Side-chain choices for an antibody against a Sphaerobacter DinB-like protein

This site on the DinB-like domain-containing protein from Sphaerobacter mixes tryptophans, valines and histidines with many acidic side chains. A binder has to cover the nonpolar surface while leaving the carboxylates either water or a polar partner. All binding outcomes here rest on computed assessments of predicted structures, and neither is measured.

Target sequence: MHADNGLIERIETYWRELLKALEGIPEEHWLVPGAVGDWSVKDLLVHIAYWDADADARVRRIMAGKSPELPEDSSWEVHSVEAVAQRADWSLERAWSNLHETHAAMLATLQAAREAGTVIPPGVIDNCTYNHYAEHIADLHAYRERLGR

Starting antibody Fv: VH: QVQLQQSGPGLVKPSQTLSLTCGISGDSITNDGSIWNWLRQSPSRGLEWLGRTYLNWRWKNDYAVSMKSRITINPDTSRNQFSLQLNSVTPEDTAVYYCARMPTRLYSPVDVALDVWGRGTLVTVSS VL: QSVLTQPPSASGTPGQRVTISCSGSSSNIGSFPVNWYQQVPGKPPKLLIYYSNKRASGVSDRFSGSKSGTSASLAISGLQSEDEADYYCEALDSKTKALVFGGGTKLTVL

Here is the predicted structure of the unmutated complex.
Amino acid sequence: MHADNGLIERIETYWRELLKALEGIPEEHWLVPGAVGDWSVKDLLVHIAYWDADADARVRRIMAGKSPELPEDSSWEVHSVEAVAQRADWSLERAWSNLHETHAAMLATLQAAREAGTVIPPGVIDNCTYNHYAEHIADLHAYRERLGR
Amino acid sequence: QVQLQQSGPGLVKPSQTLSLTCGISGDSITNDGSIWNWLRQSPSRGLEWLGRTYLNWRWKNDYAVSMKSRITINPDTSRNQFSLQLNSVTPEDTAVYYCARMPTRLYSPVDVALDVWGRGTLVTVSS
Amino acid sequence: QSVLTQPPSASGTPGQRVTISCSGSSSNIGSFPVNWYQQVPGKPPKLLIYYSNKRASGVSDRFSGSKSGTSASLAISGLQSEDEADYYCEALDSKTKALVFGGGTKLTVL
């Protein structure tokens, strides 16, 4: 069995755990800064969606016969902060809808790539998807502990 | 436990290339939880970040804008080390040069501090 | 000049509390965590505080950090002679995409 055959399943597994971790945080706290560093939970949703969209773009480039390289490969910390800042005026509802719509679009692209037999090189999206979710699952658990729940 | 050992010549003539090497023990240069940095320090300029290299599916480089036209940082995975080359040096490049590690969780802006430093290498640029 | 502004010197007597300020802008301290380094003469910098307020491994709880807006502060309580050193603040800057440092504060223990 190849690792690429399990990529979608691994992403979905960690995604479900991420959603469970979010549900563990009472909604009255989702706009309060300090959930992850200086970010609120809403900011974290924007951040995760940004990198899901980045993963989607890389896979679409591979399917088109192009390099998956994007400008975000450089100075990713700045891109993360700028994405959150640019969307600072989004409502929680908008951030939540964008998170789910972006993830669904990425999954559809991955499913199309699998059906087409497209090879996604190891590592290209692992760190911006399921490894990224795993790190923020840990951040959300730590936040819940600080809240005393 | 992680240690960085620097080497390279301490005297370089103007217009030549400064070359330094940083060896890593207790960690792997291919560890994607680590970012490998070069910095320098002088009395006139203080501490300056020069650039970094790290592995995220492919080797990435970020360079300070002021250095970008003259600097190259290269990993050497077979020797578990990384290098600094600075071209066309002037006396203003005289400094103590440091390599340093930054642990990272890629795509998150947390835990981005220089937690391990080499001992430093004084490089004098003089005719 | 340094991108982050620190006082060039600070002093205190043993047992006192001293604070060292670090002033930046929205593109650095306002957006990114602040780190603090201690440097004893002849040695490389040593990480003291990361992510604005977390102590590095092995660092005494006499050291603490804080950040508000575009400014940060390092506090040293119960001042000891071994605290005599240079102290540097550092943050990422979004405009230059580089780590930027303060000019350093020389702490003297009287």
């Amino acid at each position: 069995m190849h690792a690429d055959n399990g990529l979608i399943e691994r992403i979905e597994t960690y995604w479900r755990e991420l959603l469970k971790a979010l549900e563990g945080i009472p909604e009255e706290h989702w706009l309060v800064p300090g959930a992850v560093g200086d970010w609120s939970v809403k900011d974290l949703l924007v951040h995760i969606a940004y990198w899901d969209a980045d993963a989607d773009a890389r896979v679409r480039r591979i399917m088109a016969g192009k390099s998956p390289e994007l400008p975000e490969d450089s100075s990713w910390e700045v891109h993360s902060v700028e994405a959150v800042a640019q969307r600072a005026d989004w409502s929680l509802e908008r951030a939540w809808s964008n998170l789910h719509e972006t993830h669904a679009a990425m999954l559809a692209t991955l499913q199309a790539a699998r059906e087409a037999g497209t090879v996604i090189p190891p590592g290209v999206i692992d760190n911006c998807t399921y490894n990224h979710y795993a790190e923020h699952i840990a951040d959300l658990h730590a936040y819940r502990e600080r809240l005393g729940r | 436990q992680v240690q960085l050992q620097q080497s390279g010549p301490g005297l370089v003539k103007p217009s030549q290339t400064l070359s330094l090497t940083c060896g890593i023990s207790g960690d792997s240069i291919t560890n994607d939880g680590s970012i490998w940095n070069w910095l320098r320090q002088s009395p006139s300029r203080g501490l300056e970040w020069l650039g970094r290299t790290y592995l995220n599916w492919r080797w990435k480089n970020d360079y300070a804008v002021s250095m970008k036209s003259r600097i190259t940082i290269n990993p050497d995975t077979s020797r578990n080390q990384f290098s600094l080359q600075l071209n066309s040096v002037t006396p203003e490049d005289t400094a103590v040069y440091y390599c340093a590690r930054m642990p990272t969780r890629l795509y998150s802006p947390v835990d981005v501090a220089l937690d391990v430093w080499g001992r430093g290498t004084l490089v004098t640029v003089s005719s | 000049q340094s991108v982050l502004t620190q006082p060039p010197s600070a002093s205190g007597t043993p047992g006192q509390r001293v604070t060292i300020s670090c002033s930046g802008s929205s593109s650095n301290i306002g957006s990114f965590p602040v780190n603090w380094y201690q440097q004893v003469p002849g040695k490389p910098p040593k990480l003291l505080i990361y992510y604005s307020n977390k102590r590095a491994s092995g660092v005494s709880d006499r050291f603490s950090g804080s950040k508000s807006g575009t400014s940060a502060s390092l506090a040293i309580s119960g001042l000891q002679s071994e605290d005599e050193a240079d102290y540097y603040c550092e943050a990422l800057d979004s405009k230059t995409k580089a780590l930027v440092f303060g000019g350093g504060t020389k702490l003297t223990v009287l």

Binder residues carry HC or LC for the heavy or light chain, and residues without a prefix belong to the target. Numbering is sequential along each chain. Each step is made from, and compared with, the best design so far, called the reference.

Step 1 places HC Ile35Met and LC Leu99Tyr on the binder, and predicted affinity increases relative to the start. HC Met35 packs against Trp76, which the isoleucine only grazes. LC Tyr99 hydrogen-bonds to Glu77, where the leucine has no lasting contact. Either gain could outweigh the lost bond from HC Tyr54 to the Asp73 backbone. Both replacements enter the reference.

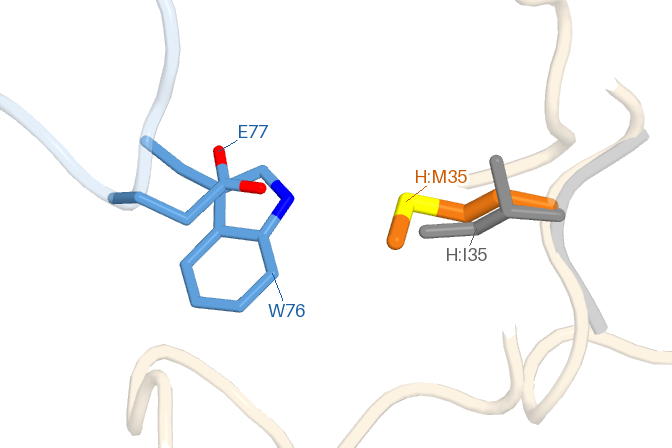
HC Ile35Met beside Trp76 and Glu77, with the old side chain gray, the new one orange and target residues blue. Each close-up shows one of several predicted models, with close polar atoms joined by dashes; the text counts only contacts that most of the models share.

In step 2, HC Asn56Ser with LC Leu92Phe greatly weakens predicted binding. The shorter HC Ser56 loses the hydrogen bond to Asn127 and only brushes Gly123. LC Phe92 covers Glu77 and Val78 just as leucine does, so its bulk finds no new partner, and HC Tyr54 comes off Trp76. The cost cannot be divided between the replacements, and neither is kept.

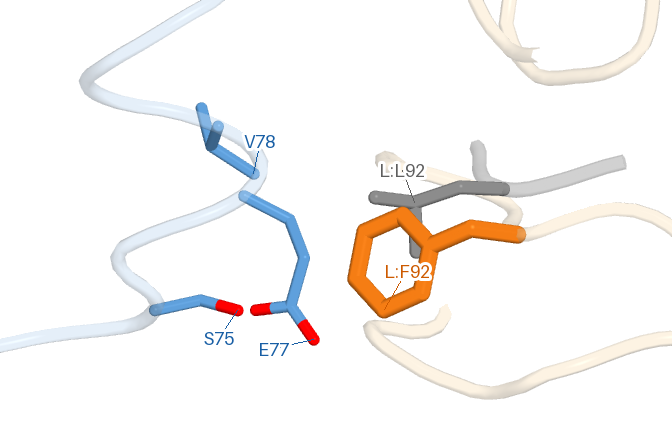
LC Leu92Phe with Ser75, Glu77 and Val78.

Under HC Tyr107Gln, step 3, modelled binding is worse. The tyrosine lies against Trp51, Trp76, Asn127, Cys128 and His132. Glutamine keeps the main-chain hydrogen bond to Ser80 but packs only against Trp51 and His132. A broad aromatic ring seems to fill this pocket better than a slim, flexible amide, and the tyrosine stays.

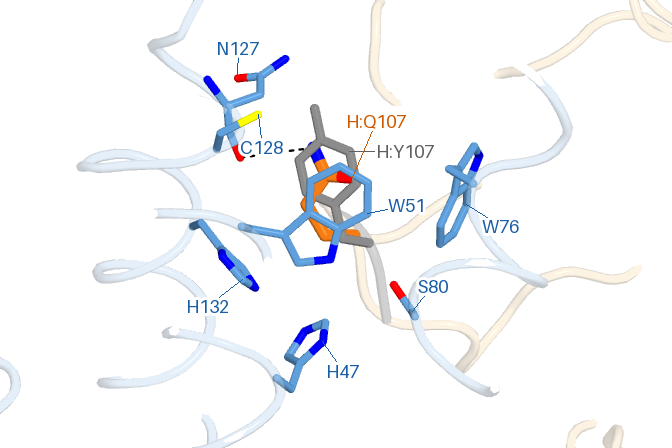
HC Tyr107Gln among Trp51, Trp76, Asn127, Cys128 and His132.

The LC Ser31Leu variant of step 4, set against the reference, is predicted to be a stronger binder. Serine scarcely reaches Val81, whereas leucine rests against it. No other contact changes, so the likely reason is better burial of this nonpolar side chain on a target helix. The replacement is carried forward.

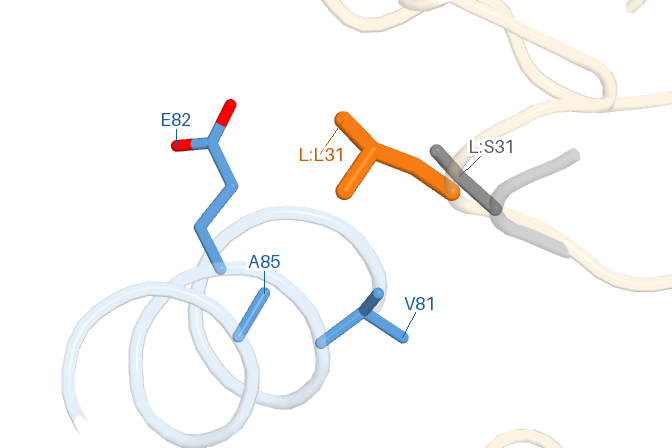
LC Ser31Leu near Val81, Glu82 and Ala85.

Step 5, HC Tyr107Asn with LC Leu92Gly, is expected to disfavor complex formation strongly. HC Asn107 still meets Trp51 and Trp76 but gives up Asn127, Cys128 and His132. LC Gly92 has no side chain to replace the leucine on Glu77 and Val78. Thinner packing at two places probably accounts for the drop, and the reference stands.

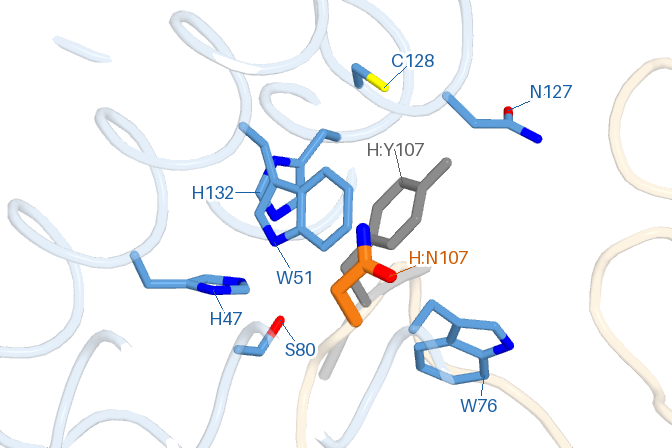
HC Tyr107Asn among Trp51, Trp76, Asn127, Cys128 and His132.

In the model for step 6, LC Phe32Leu and LC Tyr51Met appear to leave the antibody worse at binding. LC Leu32 holds Val81 but loses Val78. LC Met51 only skims Gly37, whereas tyrosine covers Gly37 and Asp38 and hydrogen-bonds to the Asp38 backbone. The salt bridge from HC Arg105 to Glu135 also goes. Any of these losses may matter, and both rings are retained.

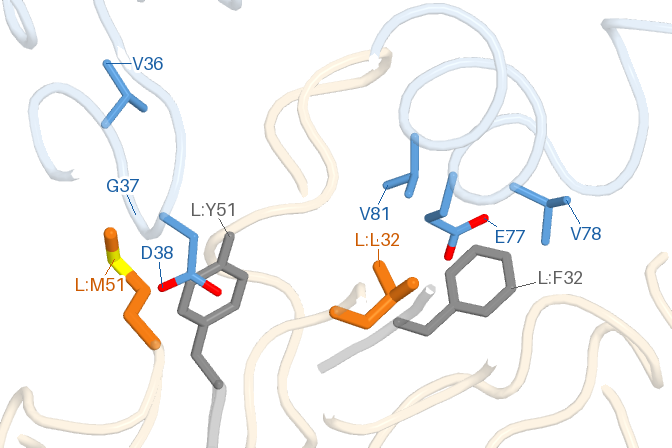
LC Phe32Leu and LC Tyr51Met with Gly37, Asp38, Val78 and Val81.

Step 7 introduces HC Arg58Thr and HC Leu106Tyr, and computed affinity roughly matches the reference. HC Thr58 hydrogen-bonds to Glu69, which the arginine hardly contacts in the reference. HC Tyr106 keeps the leucine's packing on Asn127, Asn131 and His132 and its main-chain bond to Glu135, but no longer packs against that glutamate. The trade looks even, and the pair is not adopted.

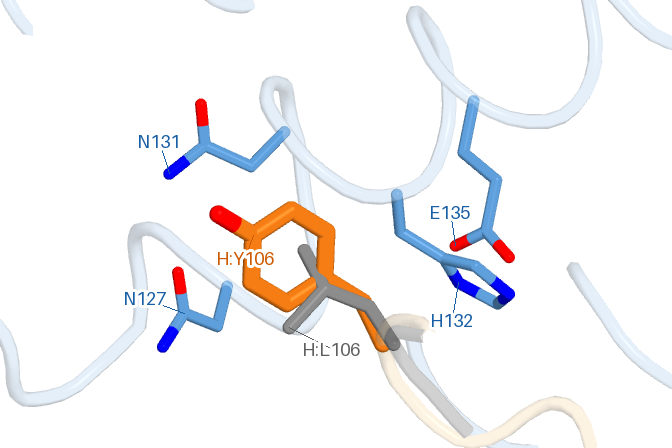
HC Leu106Tyr beside Asn127, Asn131, His132 and Glu135.

In step 8, HC Tyr107Ser with LC Lys97Gln sharply weakens predicted binding. HC Ser107 makes hydrogen bonds, mostly through its main chain, to His47, His132, Glu135 and His136, but leaves both tryptophans. HC Met35 and HC Tyr54 lose Trp76 as well. LC Gln97 gains a bond to the Asp73 backbone, while HC Lys60 loses its salt bridge to that residue. The added polar contacts apparently cannot repay these losses, and both replacements are dropped.

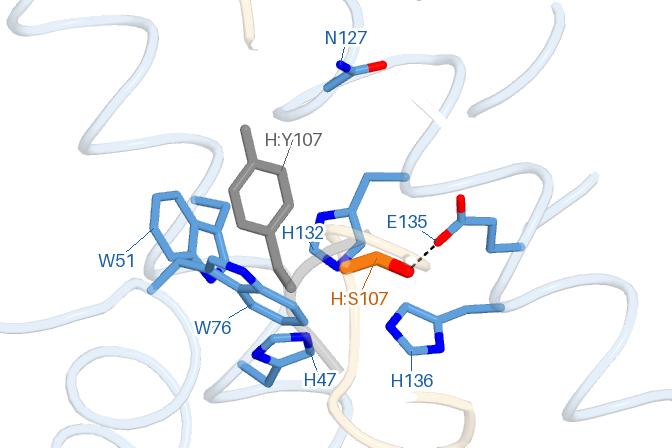
HC Tyr107Ser with His47, Trp51, Trp76, His132, Glu135 and His136.

Under HC Pro109Ser and LC Lys97Tyr, step 9, modelled binding is essentially unaffected. The serine gives up the proline's packing against Trp39 and Val81, while LC Tyr97 settles onto Ser75 and Val78 in place of a loosely engaged lysine. A gain may offset a loss, or both may be small. The reference is unchanged.

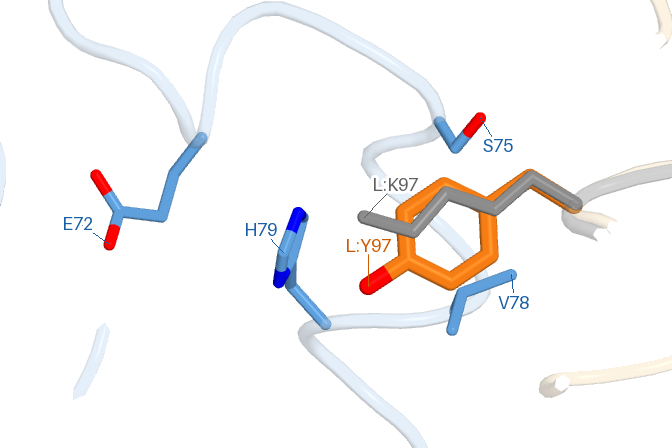
LC Lys97Tyr near Glu72, Ser75, Val78 and His79.

The step 10 variant, HC Tyr54Met with HC Arg58Pro, is predicted to be a weaker binder than the reference. HC Met54 makes only glancing contact with Trp76, where the tyrosine ring packs. HC Pro58 meets the target's Arg58, but HC Asn56 loses its bond to Asn127 and HC Lys60 its salt bridge to Asp73. Proline restricts the backbone and may unsettle this loop, though the missing ring could matter as much. Neither is kept.

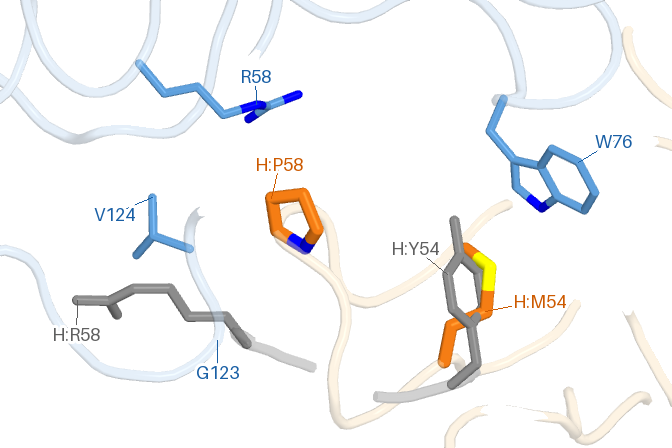
HC Arg58Pro and HC Tyr54Met with target Arg58, Trp76, Gly123 and Val124, the old binder laid onto the new pose.

Step 11, HC Thr104Gly with HC Val110Ile, is expected to leave complex formation about the same. The threonine has only a marginal contact with Trp76 to lose, and isoleucine lies against Val36 as valine does. Hydrogen bonds are both gained and lost elsewhere, with no evident net effect. The reference stays.

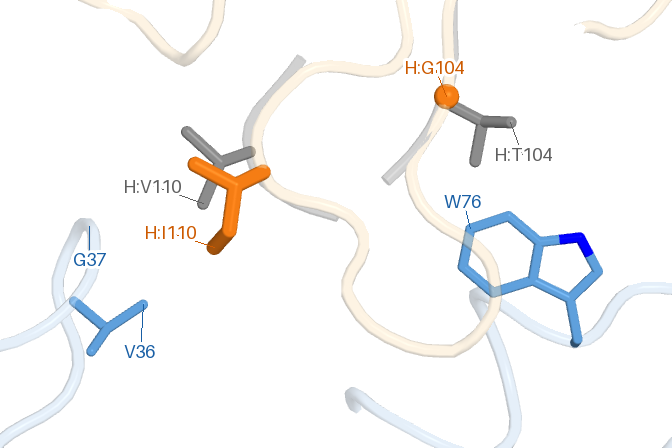
HC Val110Ile and HC Thr104Gly with Val36, Gly37 and Trp76.

In the model for step 12, HC Pro109Val and HC Val112Met appear to make the antibody a poorer binder. HC Val109 keeps Trp39 and exchanges Val81 for Val36. HC Met112 lies against Glu77, whereas the valine it replaces packs on Trp76, and HC Met35 also loses that tryptophan. Disturbed packing around Trp76 is a plausible cause, although HC Leu106 gains contact there. The pair is set aside.

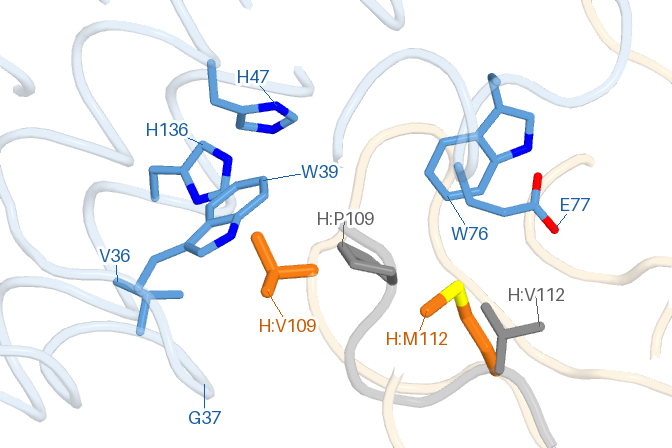
HC Pro109Val and HC Val112Met with Val36, Trp39, Trp76 and Glu77.

Step 13 places HC Asp32Glu and HC Ser108Ile on the binder, and predicted affinity rises above the reference. One methylene longer than the unengaged aspartate, HC Glu32 reaches Asn127 with a hydrogen bond. HC Ile108 packs against Val36, Trp39 and His136, where serine makes only light contacts, and HC Pro109 shifts from Trp39 to Trp76 and Glu77. Added reach and nonpolar bulk may both help, and the two are carried forward together.

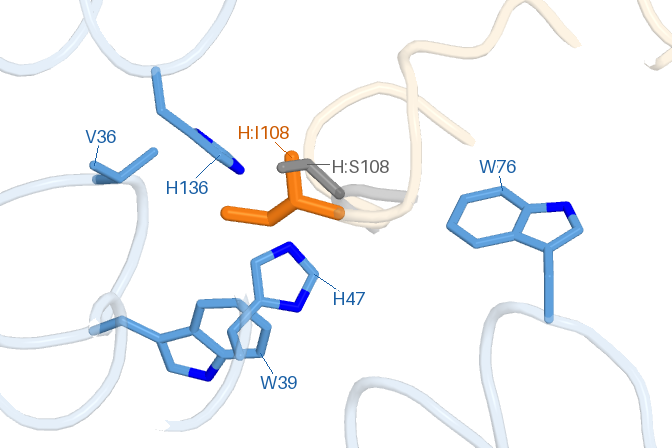
HC Ser108Ile among Val36, Trp39, His47, Trp76 and His136.

In step 14, HC Arg52Val with HC Pro109Lys greatly weakens computed binding. HC Val52 loses the arginine's salt bridge to Glu77 and makes no stable contact. HC Lys109 forms its own bridge to Glu77 but gives up the proline's packing on Trp76 and Val81. Supplying the charge from another position therefore seems insufficient, at least at this cost in packing. Neither replacement is kept.

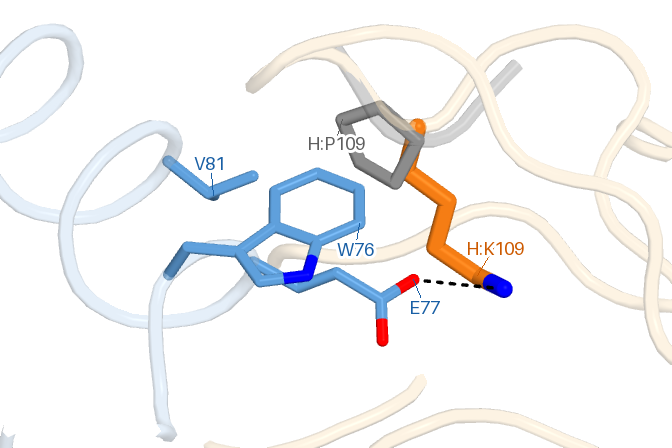
HC Pro109Lys beside Trp76, Glu77 and Val81.

The best design overall comes from step 13 and carries HC Asp32Glu, HC Ile35Met, HC Ser108Ile, LC Ser31Leu and LC Leu99Tyr. It is predicted to bind far better than the start, and its interface is modelled with confidence.

Final sequence: VH: QVQLQQSGPGLVKPSQTLSLTCGISGDSITNEGSMWNWLRQSPSRGLEWLGRTYLNWRWKNDYAVSMKSRITINPDTSRNQFSLQLNSVTPEDTAVYYCARMPTRLYIPVDVALDVWGRGTLVTVSS VL: QSVLTQPPSASGTPGQRVTISCSGSSSNIGLFPVNWYQQVPGKPPKLLIYYSNKRASGVSDRFSGSKSGTSASLAISGLQSEDEADYYCEALDSKTKAYVFGGGTKLTVL

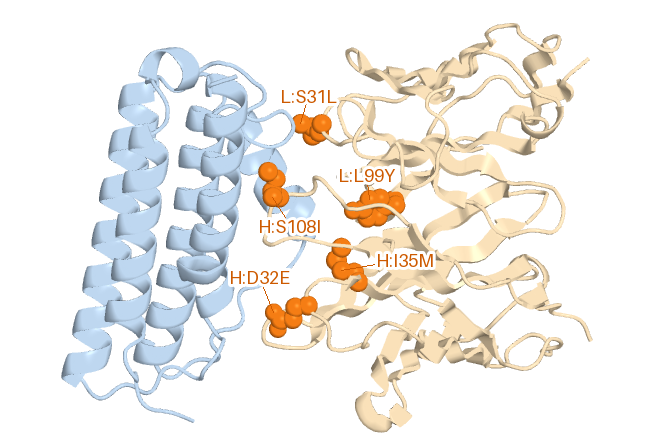
The whole final complex, with the target pale blue, the binder pale orange and the side chains that differ from the start as orange spheres.

The predictions favor a well-filled nonpolar center. HC Tyr107 supplies an aromatic ring among Trp51, Trp76 and His132, while HC Met35, HC Tyr54 and HC Val112 surround Trp76, and HC Ile108 covers Val36, Trp39 and His136. Hydrophobic side chains at LC 31, 32 and 92 suit the helix bearing Val78 and Val81, although the LC Leu31 contact is not among the main ones in the final model. Around this center, the favored designs pair Glu77 with HC Arg52 and LC Tyr99, Asn127 with HC Glu32 and HC Asn56, Glu135 and Asp139 with HC Arg105, and the Asp38 backbone with LC Tyr51.

Only the preferences at HC 107 and LC 31 rest on single replacements, so the others are less certain. HC 58, 104, 106, 109 and 110 and LC 97 each accept a change within a pair at little predicted cost. The models argue against small polar residues at HC 107, against stripping packing from Trp76 or Val78, and against counting on a new hydrogen bond or a relocated salt bridge to make up for that packing.